Side-chain substitutions in a nanobody against a RelE/StbE family toxin

The nanobody covered a surface of the target formed by a helix bearing acidic and hydrophobic side chains, the loop following it, and the N-terminus. The target was a type II toxin-antitoxin system mRNA interferase toxin of the RelE/StbE family, from Spirochaetota. All structures were modelled, and every outcome reflects a computed assessment of the interface, not a measured affinity.

Target sequence: MTVKKYKINIYPSAEKDLLEIKEYFVNKLKTSPNNLFQKFYDSLDLLEFNPTIHSLVKDTYLNQLGYRMYPIDNFLVFYVIVNDEIQIHRFLYGKRDYLLIL

Starting nanobody sequence: QVQLQESGGGLVQAGGSLRLSCAASGYSISNLVVGWYRQAPGKEREFVAAITVSGSTLYADSVKGRFTISRDNAKNTVYLQMNSLKPEDTAVYYCAAKEPFRGDVTYWGQGTQVTVSS

Folding the sequences together gives this model.
Amino acid sequence: MTVKKYKINIYPSAEKDLLEIKEYFVNKLKTSPNNLFQKFYDSLDLLEFNPTIHSLVKDTYLNQLGYRMYPIDNFLVFYVIVNDEIQIHRFLYGKRDYLLIL
Amino acid sequence: QVQLQESGGGLVQAGGSLRLSCAASGYSISNLVVGWYRQAPGKEREFVAAITVSGSTLYADSVKGRFTISRDNAKNTVYLQMNSLKPEDTAVYYCAAKEPFRGDVTYWGQGTQVTVSS
């Protein structure tokens, strides 16, 4: 049996978000982000089993762009599905106004 | 070469329970992300549950609170405990797996039939 194959693509914008989170944890909080990042990478593995499990974002503009989001701790992952690619666009602290940043 | 074999299916009355097993051979289950799909006659295959190497889990909304996925690395096996079964849970259940991070979902079992009668 063959399942439609999805490829995870972590966009440069999301990689930059990860670096900013690491800097915040290490420099401001004086703690490791490793547990948070493990949850993030686990969530990507789970997405490949069911990419549409999370609803489209309700904001009209982001919805039309195809954005989906889900939480990990106090952070939000934003992604889109384009053809056979799961594109991870952002990983943002959940109290930020993501409508201004996306 | 990873080989997956499902077992534990059968006939059960509504409200009953079954535990499905997905035994791996040729590879250690401890290095795989493992999940279950199901397919009823005339329907598209649907996701049921998955568990990562670290133990994080994901469930379809239709099974949350009733089904539990777990792994036993010593037995090289992943389990799907199915409680409070309903006729709509009737399907062939397939075990599937991928290598973490960059792997695709490419390893599949042959399926085990679950039939829930009223």

Residues are numbered sequentially along each chain, not by an antibody convention. The covered helix presented Gln38, Tyr41, Asp42, Asp45, Leu46, Glu48 and Phe49, and the following loop Asn50, Ile53 and His54. All substitutions were in the binder. Each design was made from and compared with the baseline, the best design up to that point.

(1) Val33Tyr, in CDR1, was strongly disfavored by the calculation. Valine had rested against target Asp45 and Phe49, whereas the tyrosine variant could not be placed reliably on the target. The aromatic ring was probably too large for this space.

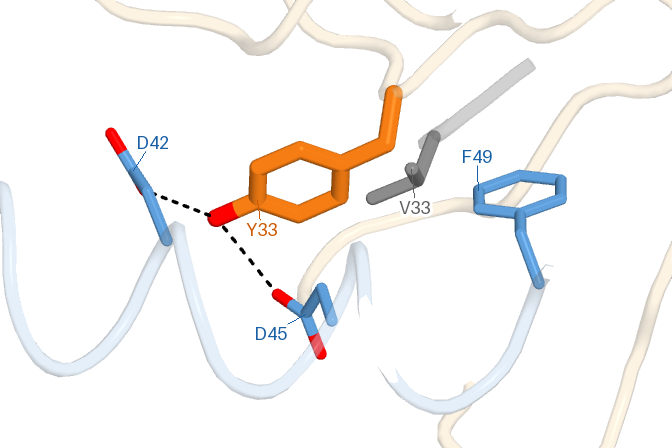
Val33Tyr near target Asp42, Asp45 and Phe49, with the old side chain gray, the new one orange and target residues blue. Each close-up shows one of several predicted models, with close polar atoms joined by dashes; some don't hold up in repeat predictions, and the text doesn't count them.

(2) Gly103Asp, in CDR3, ranked far worse. Glycine had only grazed target Glu48. Aspartate gained contact with target Lys7 but brought its negative charge close to Glu48. Repulsion may have contributed, as may the loss of glycine's backbone freedom.

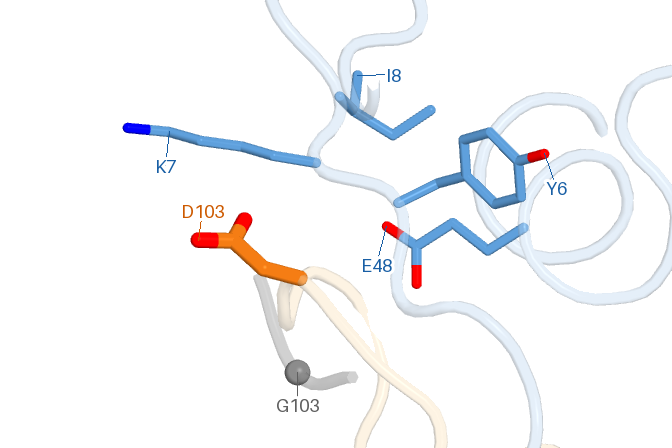
Gly103Asp with target Tyr6, Lys7, Ile8 and Glu48.

(3) Ser54Gly, in CDR2, was computed to be unfavorable. The serine had hydrogen-bonded to target Asp42, which glycine scarcely reached. A carboxylate is a good hydrogen-bond acceptor, and removing its partner plausibly explained the decline.

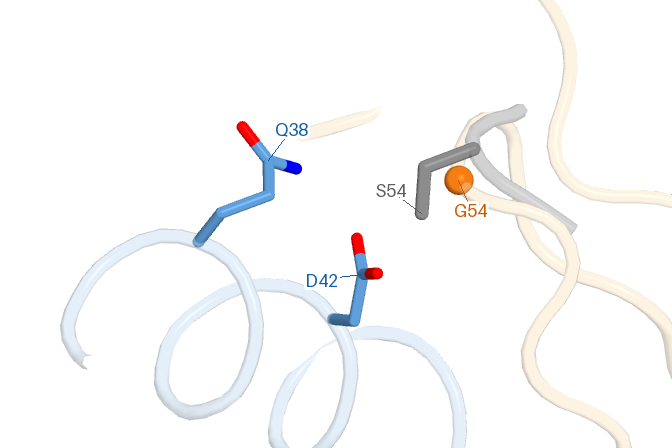
Ser54Gly with target Gln38 and Asp42.

(4) Val33Ala left the ranking essentially unchanged and was not retained. Alanine still met target Phe49 but no longer Asp45, and the hydrogen bond from binder Ser56 to target Asp42 also disappeared. Position 33 thus seemed to tolerate a smaller side chain much more readily than a larger one.

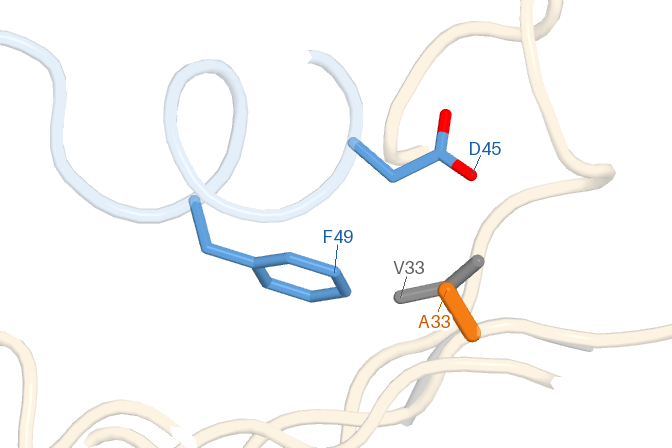
Val33Ala with target Asp45 and Phe49.

(5) Val33Arg was markedly inferior by the score. The valine's contacts with target Asp45 and Phe49 gave way to an uncertain binding arrangement. Although nearby acidic residues might have suited arginine, size appeared to matter more than charge, as the tyrosine result also suggested.

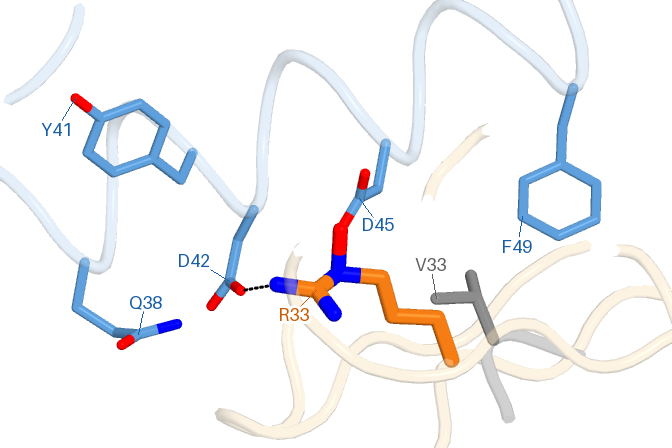
Val33Arg with target Gln38, Tyr41, Asp42, Asp45 and Phe49.

(6) Lys98Arg, in CDR3, was predicted to destabilize the complex. Lysine had formed salt bridges with both Asp45 and Glu48 of the target while lying against Phe49. Arginine kept the Glu48 bridge and the packing, but lost Asp45 and approached the positive charge of target Lys5. Binder Val105 also lost contact with Phe49. Binder Asp104 gained a backbone hydrogen bond to Lys5 and was no longer close to Glu48, but this apparently did not compensate.

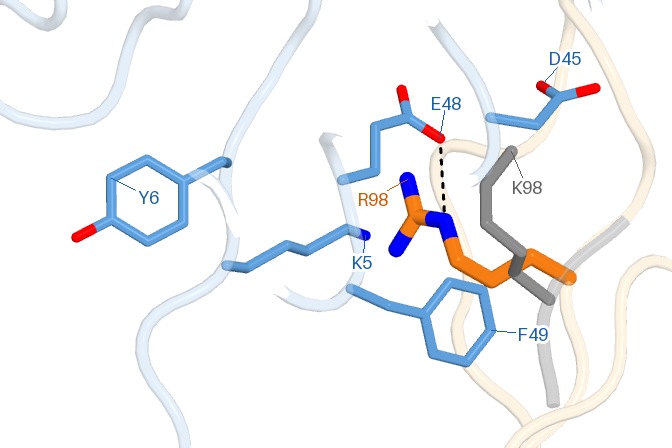
Lys98Arg with target Lys5, Tyr6, Asp45, Glu48 and Phe49.

(7) Ser54Asn and Val105Ile, in CDR2 and CDR3 respectively, together ranked better and defined the new baseline. Asparagine preserved the hydrogen bond to target Asp42 and added packing against Asp42 and Gln38. Isoleucine lay against target Phe49, as valine had. Both side chains offered more surface with similar chemistry, but their contributions could not be separated.

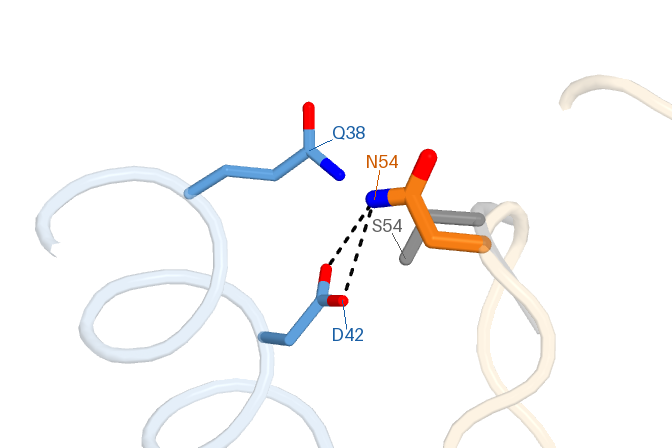
Ser54Asn with target Gln38 and Asp42.

(8) Asn54Gly was disfavored by the calculation. The hydrogen bond to target Asp42 and the packing against Gln38 were lost, leaving only marginal contact with Asp42, although binder Ile105 gained contact with target Glu48. Glycine had now fared worse than both serine and asparagine, supporting a role for a hydrogen-bond donor here.

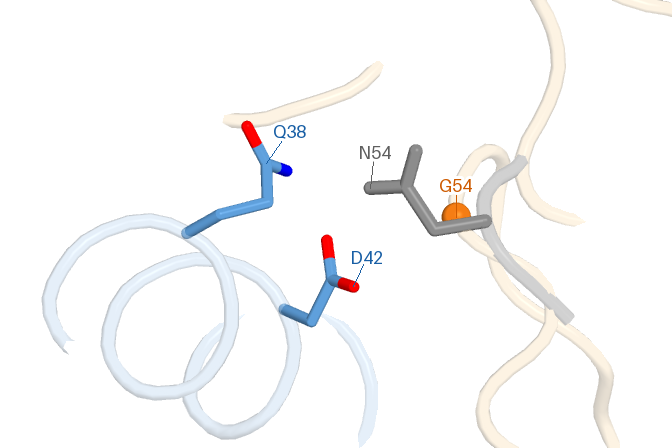
Asn54Gly with target Gln38 and Asp42.

(9) Thr52Met, in CDR2, combined with Gly103Lys was computed to be highly unfavorable. Threonine had packed against target Asp42 and Leu46, and the glycine had lain at the fringe of Glu48. The variant yielded no dependable model of the complex. Methionine may have crowded the helix, but either substitution could have been responsible.

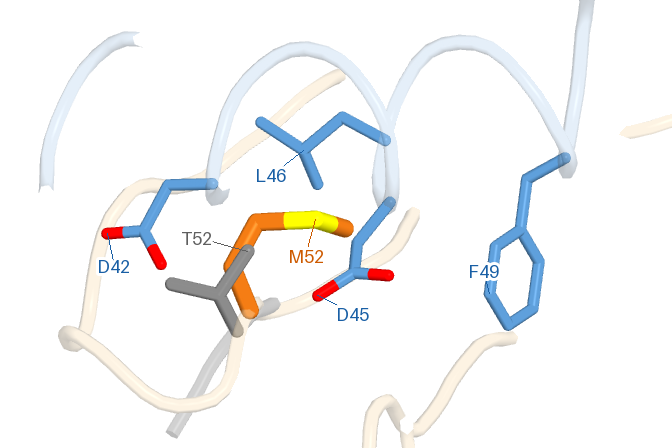
Thr52Met, overlaid on the earlier design's pose, with target Asp42, Asp45, Leu46 and Phe49.

(10) Phe101Leu with Gly103Lys, both in CDR3, ranked worse. Leucine kept the backbone hydrogen bond to target Asp45 but lost the phenylalanine's packing against Tyr41. Lysine hardly met target Glu48 and formed no salt bridge, while binder Tyr37 lost contact with target Val3. Loss of the aromatic contact was a plausible, though not isolated, cause. Because this complex could be modelled with Lys103 present, Met52 became the likelier source of the disruption in design 9.

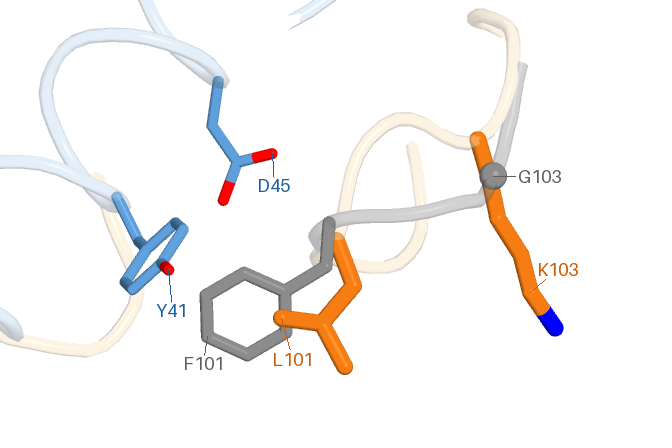
Phe101Leu and Gly103Lys with target Tyr41 and Asp45.

(11) Thr52Ser was predicted to stabilize the complex and was carried forward in the baseline. Serine maintained the packing against target Asp42 and Leu46 and added a hydrogen bond to Asp42. Removing the threonine methyl group may have let the hydroxyl turn toward the carboxylate, which now accepted hydrogen bonds from binder Ser52, Asn54 and Ser56.

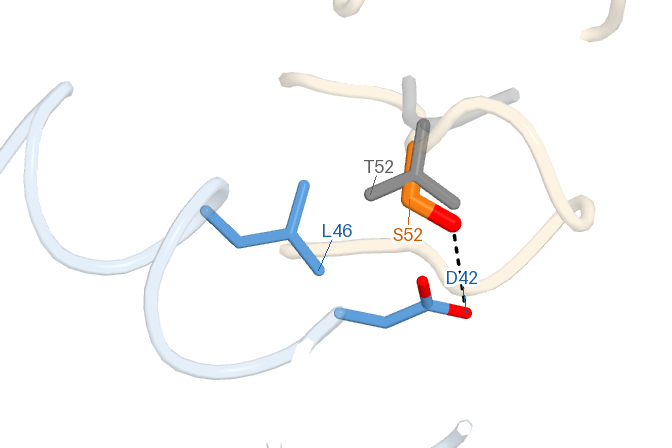
Thr52Ser with target Asp42 and Leu46.

(12) Ala50Gln with Tyr59Leu, both in CDR2, proved far inferior by the score. Alanine had sat against target Phe49, whereas the tyrosine had only brushed Ile53. No binding mode could be assigned with confidence afterward. A longer, polar side chain beside Phe49 could have obstructed packing, although neither substitution was examined alone.

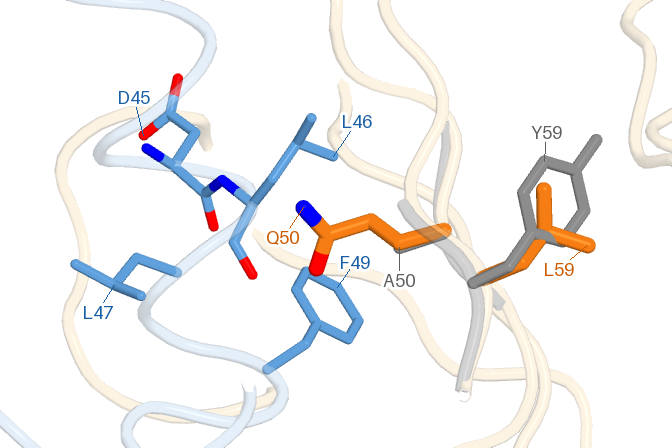
Ala50Gln and Tyr59Leu, overlaid on the earlier design's pose, with target Asp45, Leu46, Leu47 and Phe49.

(13) Gly35Ala, in CDR1, was computed to be strongly unfavorable. Glycine had made minimal contact with target Phe49, and alanine packed against it, so the contacts alone did not explain the result. Possibly even one methyl group encroached on the space needed by the ring.

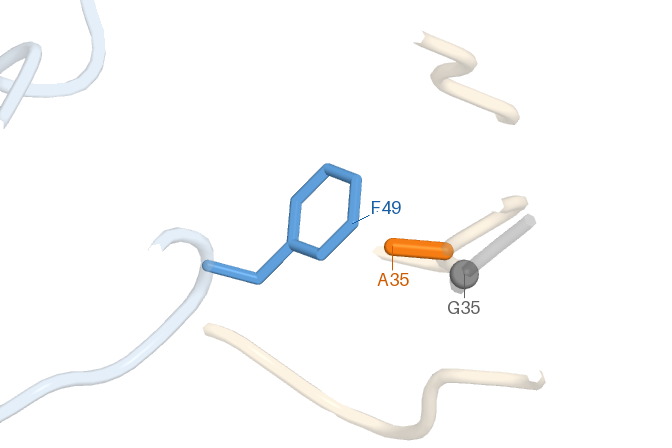
Gly35Ala with target Phe49.

(14) Ser52Arg ranked much worse. Serine had hydrogen-bonded to target Asp42 and fitted against Leu46, but with arginine the position of the nanobody became uncertain. Despite the prospect of a salt bridge, the long side chain probably could not fit so close to the helix.

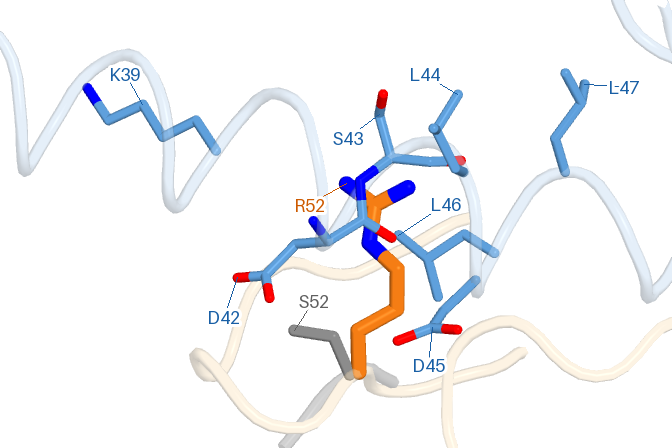
Ser52Arg, overlaid on the earlier design's pose, with target Lys39 and Asp42 through Leu47.

(15) Leu58Arg, in CDR2, together with Asp104Trp, in CDR3, was predicted to destabilize the complex substantially. Leucine had spanned target Leu46 and Ile53, and arginine retained only Leu46. Aspartate had lain against target Lys5, whereas tryptophan merely skimmed Tyr6 and Glu48. A hydrophobic contact and a charge-compatible one were thus lost together, and either may have mattered.

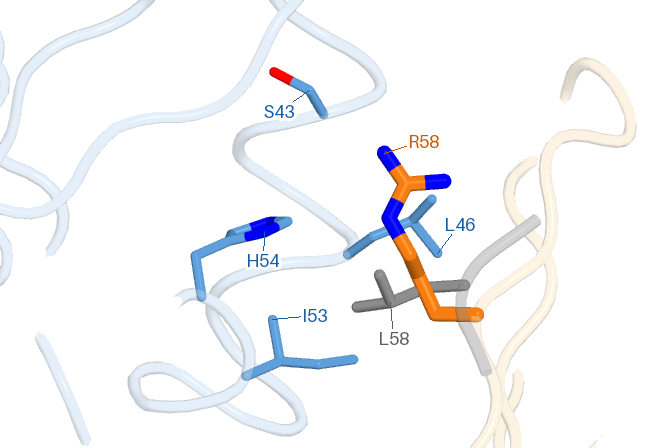
Leu58Arg with target Ser43, Leu46, Ile53 and His54.

(16) Ser52Phe was heavily disfavored by the calculation. Phenylalanine removed the hydroxyl that had bonded to target Asp42, and no reliable complex was obtained, despite the neighboring hydrophobic Leu46. Charged and nonpolar large residues had now both fared poorly here, pointing to a limit on size.

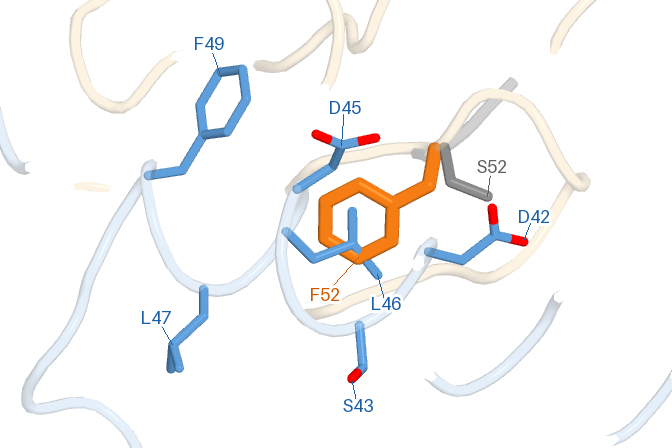
Ser52Phe, overlaid on the earlier design's pose, with target Asp42, Ser43, Asp45, Leu46, Leu47 and Phe49.

Design 11 was the best overall, carrying Thr52Ser, Ser54Asn and Val105Ile. It ranked far better than the starting nanobody, and its interface was predicted with confidence.

Final nanobody sequence: QVQLQESGGGLVQAGGSLRLSCAASGYSISNLVVGWYRQAPGKEREFVAAISVNGSTLYADSVKGRFTISRDNAKNTVYLQMNSLKPEDTAVYYCAAKEPFRGDITYWGQGTQVTVSS

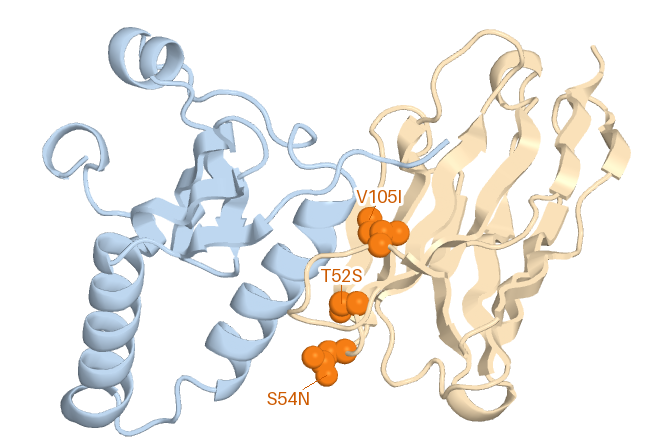
The final complex, with the target pale blue, the binder pale orange and side chains differing from the start as orange spheres.

Overall, the predictions favored a close fit around target Phe49. Binder Val33, Gly35 and Ala50 appeared to leave room for its ring, while Tyr37, Phe47, Lys98 and Ile105 also packed against it. Target Asp42 was best matched by compact hydrogen-bond donors, notably binder Ser52 and Asn54, and target Asp45 and Glu48 by a lysine at position 98 that bridged both. With less certainty, since they were changed only in pairs, the calculations supported an aromatic residue at position 101 against target Tyr41 and leucine at position 58 against target Leu46 and Ile53. They argued against bulky side chains at positions 33 and 52, even oppositely charged ones near the acidic helix, and against alanine at 35, glycine at 54, arginine at 98 and aspartate at 103.